Target, holo-ACP synthase from Priestia: MIIGTGIDLEPIARIENLIKRYEDSELEMIFTKDELKQCRTALNPGLYYTICFSTKESVGKSLGTGLSDINWIDIEAIIFKDKVRVNLYNNAERILKLNRITKIVINWEIIDRHVLTTAIASR

Starting minibinder: MTDEEKSERAIEILQYLLEKYRPYLSNGKSFEYFVEELIQMLKSDDPEQRELGRSATEELVEKLQ

Predicted complex (target, then binder):
Amino acid sequence: MIIGTGIDLEPIARIENLIKRYEDSELEMIFTKDELKQCRTALNPGLYYTICFSTKESVGKSLGTGLSDINWIDIEAIIFKDKVRVNLYNNAERILKLNRITKIVINWEIIDRHVLTTAIASR
Amino acid sequence: MTDEEKSERAIEILQYLLEKYRPYLSNGKSFEYFVEELIQMLKSDDPEQRELGRSATEELVEKLQ
Repeated sequence: MIIGTGIDLEPIARIENLIKRYEDSELEMIFTKDELKQCRTALNPGLYYTICFSTKESVGKSLGTGLSDINWIDIEAIIFKDKVRVNLYNNAERILKLNRITKIVINWEIIDRHVLTTAIASR
Repeated sequence: MTDEEKSERAIEILQYLLEKYRPYLSNGKSFEYFVEELIQMLKSDDPEQRELGRSATEELVEKLQ
């Protein structure tokens, strides 16, 4: 049973600009330390940052009604070969449990210099 | 419009989007998977699933256009 869906379309150049302008203290408000490590060591860091950012948006939307007070770092993206998985913390984790979500399928794709992410949360 | 007519219209939109964007996608399978899941929701016997599928279709149109 599908509980929620999420869609996000994010220009890669926007995110590349963001990571160039911000200091680590500002980036740590958006990205977890493990996300920063993963993105900085990637062959294409800009793409990985964009996947992480877009995943937070699409997964956050997929958690269903009652979304409030979810911080960027409460949704941690893990890019694992051809898949994305998430760790949820704090209020994101609470909402997942409240809605009895057992699975979130996350996909990403490049379209015209954007990253498209989709998330399907199911029980 | 009836609930069934709304869902049929959403399916037509999704099929159009898939055809339109397929040449521009880096892989295509991820977008196809998402669209196929939405179509299955729109064909569900559960009216809440159909409504969720329609809402997701509207969001997809908004993001792509």

All structures and binding outcomes here are computed predictions, not measurements.

## Candidate 1: S26T

Problem: Does S26T, in the binder's loop, do anything to binding?

Solution: Not really; it is predicted to be neutral. Ser26 rests against target Ile110 and hydrogen-bonds to its backbone, whereas threonine only grazes target Glu109 and Ile110. The contacts do not explain why this loss is tolerated. The parent, meaning the best design so far, remains the starting sequence.

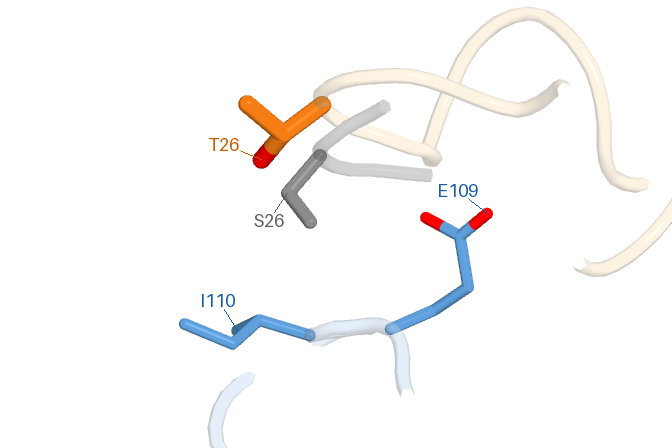
S26T near target Glu109 and Ile110, with the old side chain gray, the new one orange and target residues blue. Dashes in these pictures mark polar contacts in a single prediction; the text goes by what most predictions agree on, which may be fewer bonds.

## Candidate 2: G53A

Problem: Is G53A, in binder helix 3, a neutral change?

Solution: Yes, neutral in the prediction. Neither glycine nor alanine makes lasting contact with the target, and the parent stays.

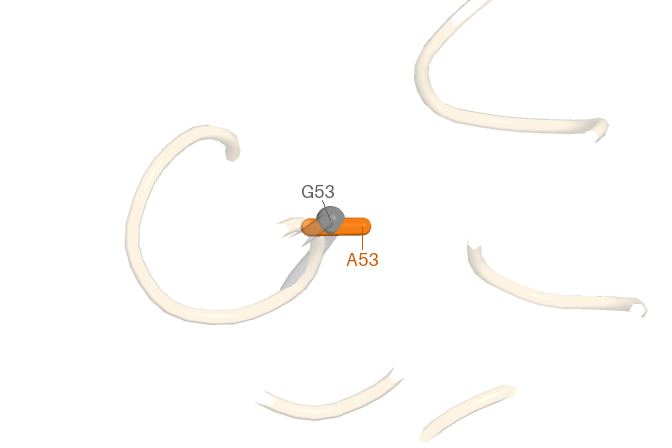
G53A, with no target residue close enough to draw.

## Candidate 3: E37T

Problem: Would E37T, in binder helix 2, compromise the hold on the target?

Solution: Unlikely; the hold is predicted to tighten. Both side chains lie against target Ile120, but a short, uncharged threonine plausibly suits that hydrophobic strand residue better than glutamate does. E37T is carried forward.

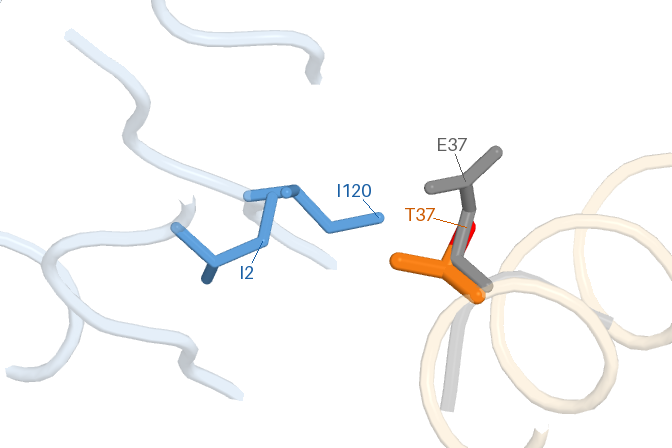
E37T with target Ile2 and Ile120.

## Candidate 4: L25E

Problem: Does L25E, in the binder's loop, affect binding at all?

Solution: Yes, it weakens predicted binding, so the parent stays. Leu25 nestles against target Glu109 and Ile111, while glutamate only brushes Glu109, whose like charge may repel it. Binder Asn27 gains contact with target Trp108, but binder Ser26 and Gly28 lose backbone hydrogen bonds to the same strand.

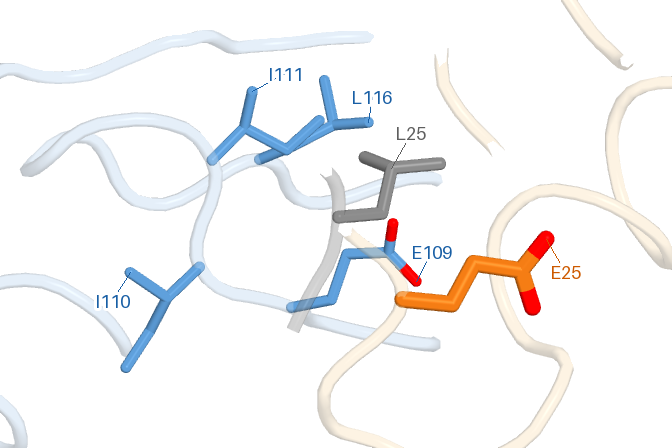
L25E with target Glu109, Ile110, Ile111 and Leu116.

## Candidate 5: S26T, F31H, F34M, Q49E

Problem: Is it neutral to combine S26T in the loop, F31H and F34M in helix 2, and Q49E in helix 3?

Solution: No, it is predicted to be highly detrimental, and the parent stays. In the parent, Phe31 covers target Leu116, Phe34 sits on a largely hydrophobic patch, and Gln49 hydrogen-bonds to the backbone of target Ile2. The candidate cannot be placed reliably on the target, and no single substitution can be blamed.

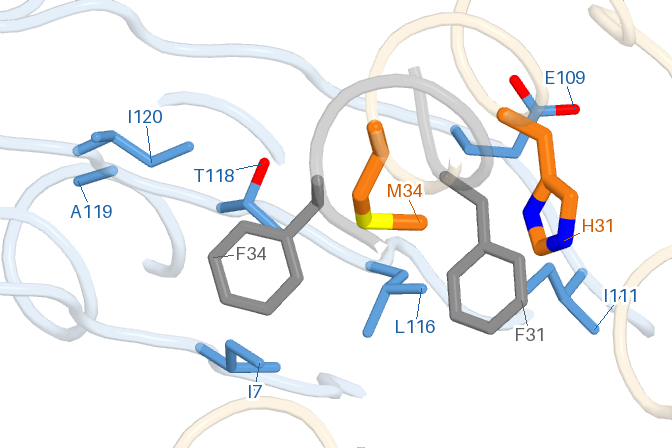
F34M and F31H with target Ile7, Leu116, Thr118 and Ile120.

## Candidate 6: E59L

Problem: Would E59L, in binder helix 3, loosen the hold?

Solution: Yes, a weaker hold is expected, and the parent stays. Glu59 leans on target Ile7 and forms a salt bridge with target Lys61. Leucine keeps neither contact, suggesting that an acidic side chain suits this spot better than a hydrophobic one.

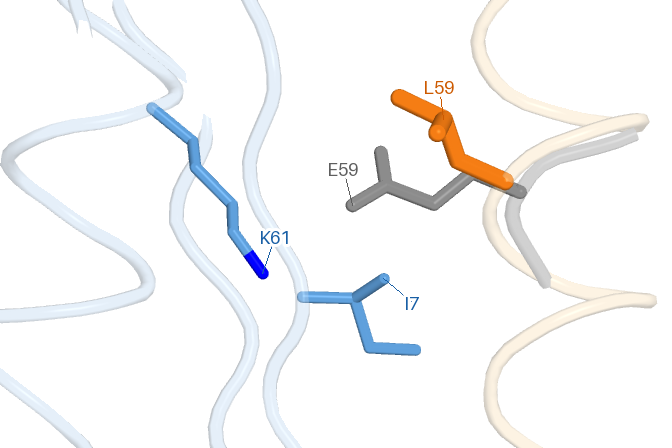
E59L with target Ile7 and Lys61.

## Candidate 7: Y21F, S26D, M41I, L52F

Problem: Do Y21F, S26D, M41I and L52F, spread over the binder's three helices and loop, change binding?

Solution: Yes, they greatly weaken it in the prediction. Phe52 reaches beyond target Ile2 to Gly4 and Thr5, but Ile41 loses target Thr5, Phe21 hardly reaches target Ile111, and Asp26 keeps only its backbone hydrogen bond with target Ile110. These effects cannot be separated, and the parent stays.

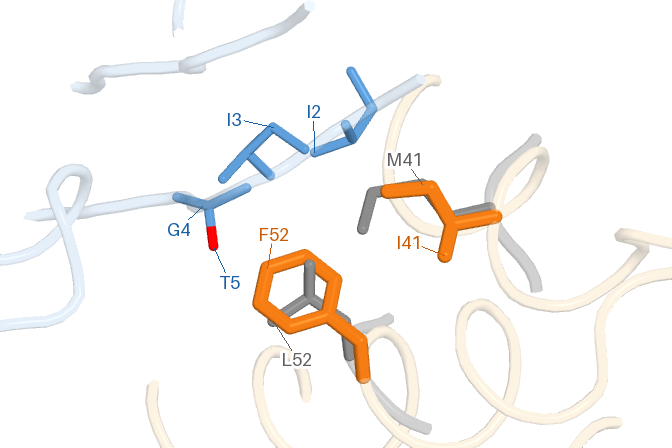
L52F and M41I with target Ile2, Ile3, Gly4 and Thr5.

## Candidate 8: Y21F

Problem: Is Y21F alone, in binder helix 1, neutral for binding?

Solution: Yes, computed binding is about the same. Either ring rests on target Ile111, so the tyrosine hydroxyl appears dispensable. The parent keeps Tyr21.

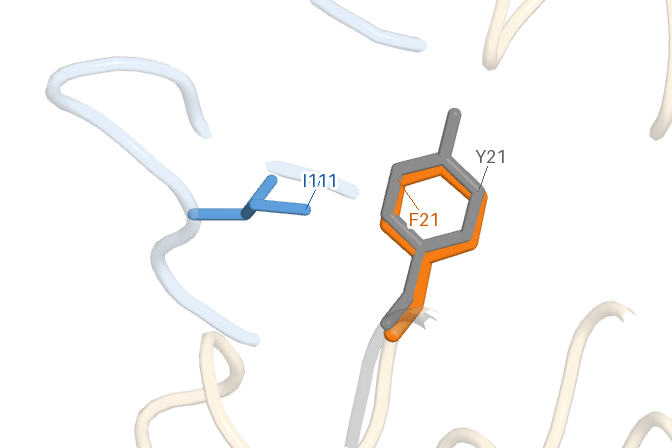
Y21F with target Ile111.

## Candidate 9: F31N

Problem: Would F31N, in binder helix 2, compromise the hold?

Solution: Yes, the predicted hold is far weaker, and the parent stays. Asparagine touches target Glu109 and hydrogen-bonds to Thr118, but gives up the ring's contact with target Leu116. Binder Leu25 also loses target Ile111, and binder Ser26 its hydrogen bonds to target Ile110. The ring may both cover a hydrophobic spot and brace the loop.

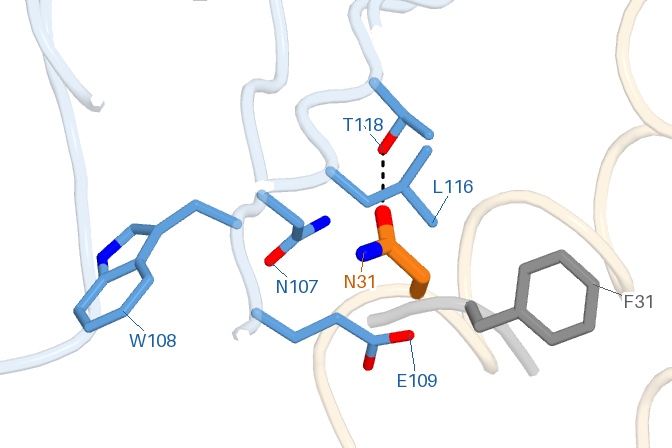
F31N with target Glu109, Leu116 and Thr118.

## Candidate 10: S30N

Problem: Does S30N, in binder helix 2, do anything to binding?

Solution: Yes, it strengthens predicted binding. Asparagine keeps serine's contacts with target Asn107 and Glu109 and adds hydrogen bonds to the backbones of target Asp82 and Trp108, while its own backbone bonds to Glu109. Binder Asn27 also bonds to target Asp82, although binder Met41 loses target Thr5. The amide's longer reach probably explains the gain, and S30N joins E37T in the parent.

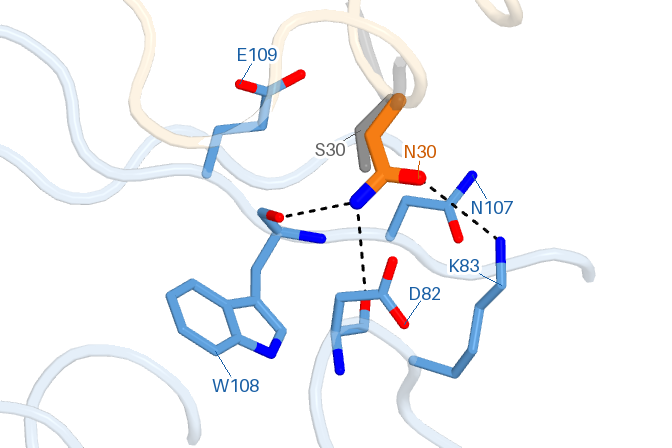
S30N with target Asp82, Asn107, Trp108 and Glu109.

## Candidate 11: F31D

Problem: Is F31D, in binder helix 2, a neutral change?

Solution: No, it is computed to be severely detrimental, so the parent stays. Aspartate loses target Leu116 and puts a negative charge beside target Glu109, while binder Ser26 lets go of target Ile110. Since uncharged asparagine also fares badly, losing the hydrophobic ring probably matters beyond any repulsion.

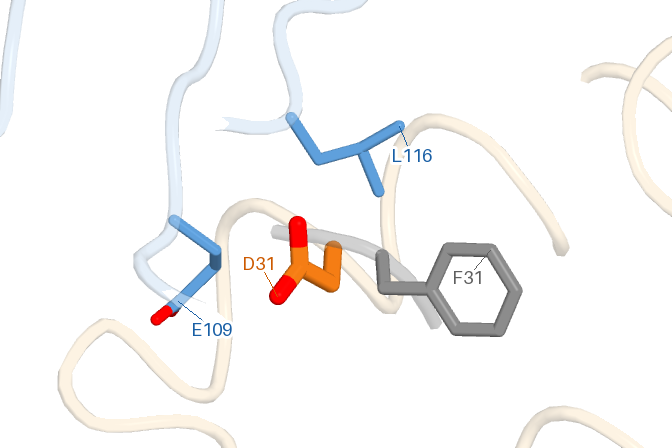
F31D with target Glu109 and Leu116.

## Candidate 12: E59D

Problem: Would E59D, in binder helix 3, weaken the hold?

Solution: Unlikely; the modelled hold stays about the same. The shorter aspartate loses target Ile7 but preserves the salt bridge with target Lys61, which may be why it is tolerated where leucine is not. The parent is unchanged.

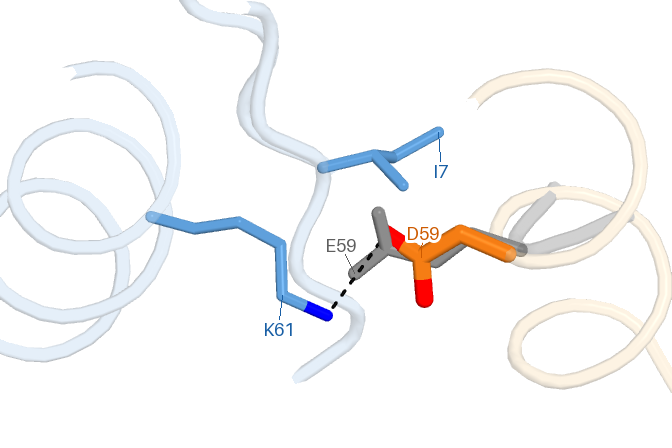
E59D with target Ile7 and Lys61.

## Candidate 13: L25I, F31Y, Q49E, L60D

Problem: Do L25I in the loop, F31Y in helix 2, and Q49E and L60D in helix 3 alter binding?

Solution: Yes, predicted binding falls sharply, and the parent stays. The original residues meet target Glu109, Ile111, Leu116, Ile2 and Ile7, but the candidate has no dependable bound arrangement. Swapping Leu60 for a charge beside target Ile7 could be costly, though nothing isolates that effect.

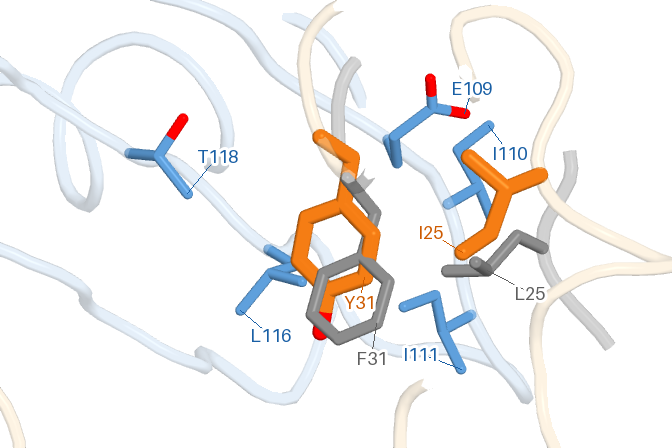
L25I and F31Y with target Glu109, Ile111 and Leu116.

## Candidate 14: R54V

Problem: Is R54V, in binder helix 3, neutral as far as binding goes?

Solution: Yes, it is predicted to be neutral. Neither side chain engages the target consistently, and the parent keeps Arg54.

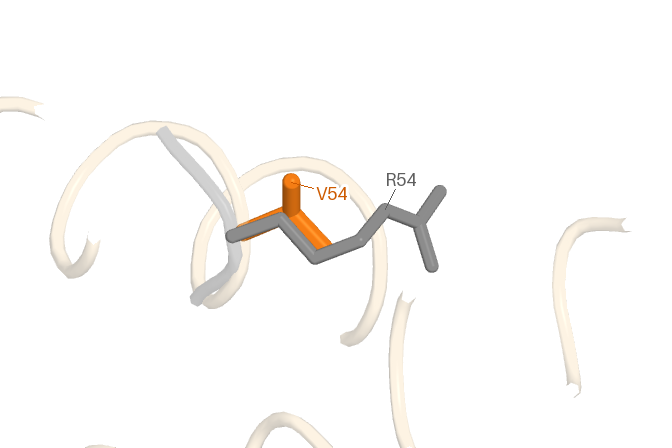
R54V, with no target residue near enough to show.

## Candidate 15: Y24K, L25V, L52I, E59D

Problem: Would Y24K in helix 1, L25V in the loop, and L52I and E59D in helix 3 compromise the hold?

Solution: Unlikely; it is expected to tighten, and all four enter the parent. Lys24, like tyrosine, only skims the target, and Val25 keeps leucine's contacts with target Glu109 and Ile111. Ile52 eases away from target Ile2, while Asp59 now rests on target Ile7 without the salt bridge. Backbone hydrogen bonds to target Glu109 also disappear. The contacts do not explain the gain, and no one substitution earns the credit.

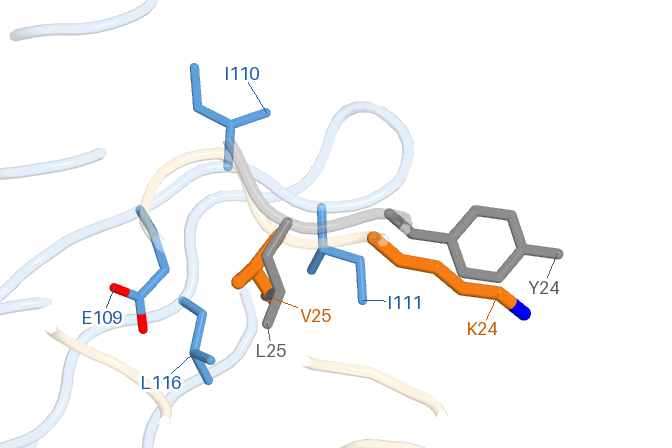
L25V and Y24K with target Glu109, Ile110 and Ile111.

## Candidate 16: F34M

Problem: Does F34M, in binder helix 2, affect binding?

Solution: Yes, it weakens computed binding. Phe34 spans target Thr5, Ile7, Thr118 and Ile120, whereas methionine retains only Thr118. A broad ring seems to cover these strands better than a slender, flexible chain. The parent stays.

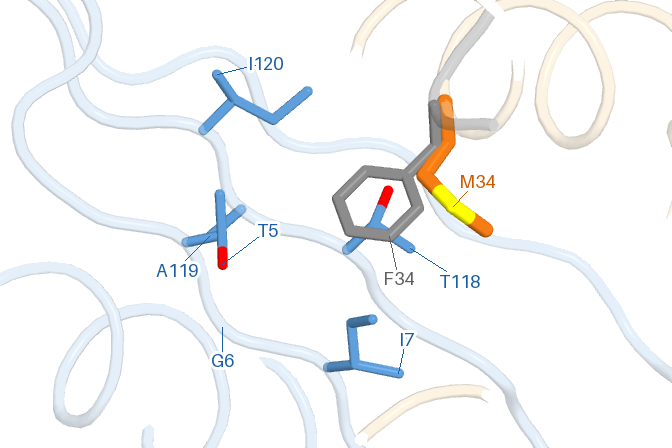
F34M with target Thr5, Ile7, Thr118 and Ile120.

## Candidate 17: S26F

Problem: Is S26F, in the binder's loop, a neutral change?

Solution: No, it is predicted to be strongly detrimental, and the parent stays. Phenylalanine retains the backbone pairing and packing with target Ile110 but loses serine's side-chain hydrogen bond. Threonine loses that bond without penalty, so the ring's bulk is a likelier cause.

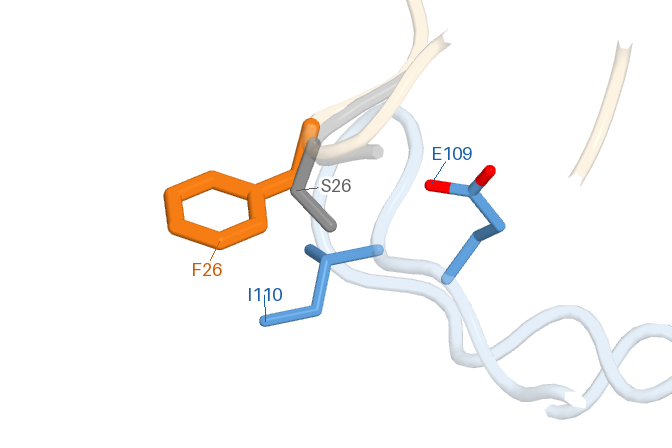
S26F with target Glu109 and Ile110.

## Candidate 18: K24E

Problem: Would K24E, in binder helix 1, loosen the hold?

Solution: Unlikely; the predicted hold is about the same. Lysine grazes target Ile110 and Ile111, while glutamate settles against Ile111. Charge appears to matter little here, and the parent keeps Lys24.

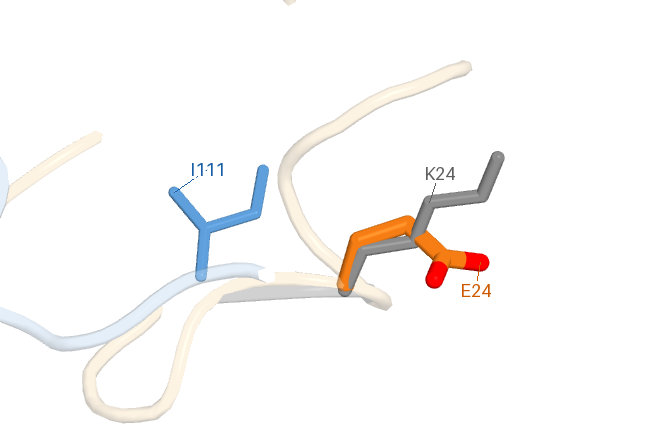
K24E with target Ile111.

## What the target wants

The best design is candidate 15, which carries Y24K, L25V, S30N, E37T, L52I and E59D and is predicted to bind far better than the start.

Final sequence: MTDEEKSERAIEILQYLLEKYRPKVSNGKNFEYFVETLIQMLKSDDPEQREIGRSATEDLVEKLQ

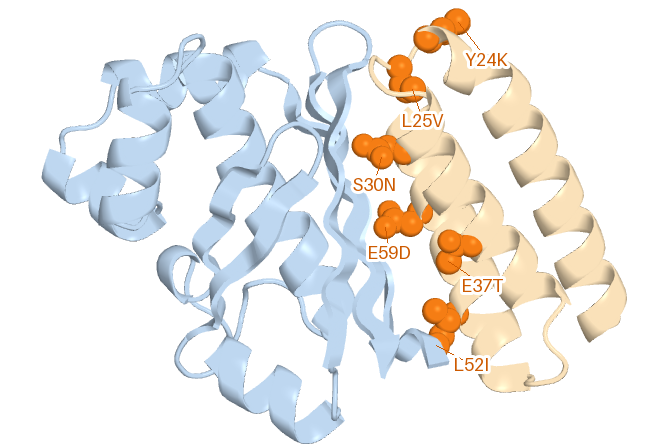
The final complex, with the target pale blue, the binder pale orange and side chains that differ from the start as orange spheres.

The predictions favor hydrophobic cover for the target's strands, above all binder Phe31 on target Leu116 and binder Phe34 across target Thr5, Ile7, Thr118 and Ile120. Beside them, threonine is preferred to glutamate at binder position 37. Binder Met41 and Gln49 meet target Ile2, and binder Leu60 meets target Ile7, though none is tested alone.

Along target Glu109 to Ile111, the predictions favor a binder with an aromatic ring at 21, an aliphatic side chain at 25 and a small residue at 26. They also favor asparagine at 30, reaching the backbone of target Asp82, and an acidic residue at 59, even though its salt bridge does not always form. Binder positions 24, 53 and 54 tolerate the single substitutions tried.

The changes to avoid, by these predictions, are a small polar or acidic residue at 31, methionine at 34, glutamate at 25, a bulky ring at 26 and leucine at 59.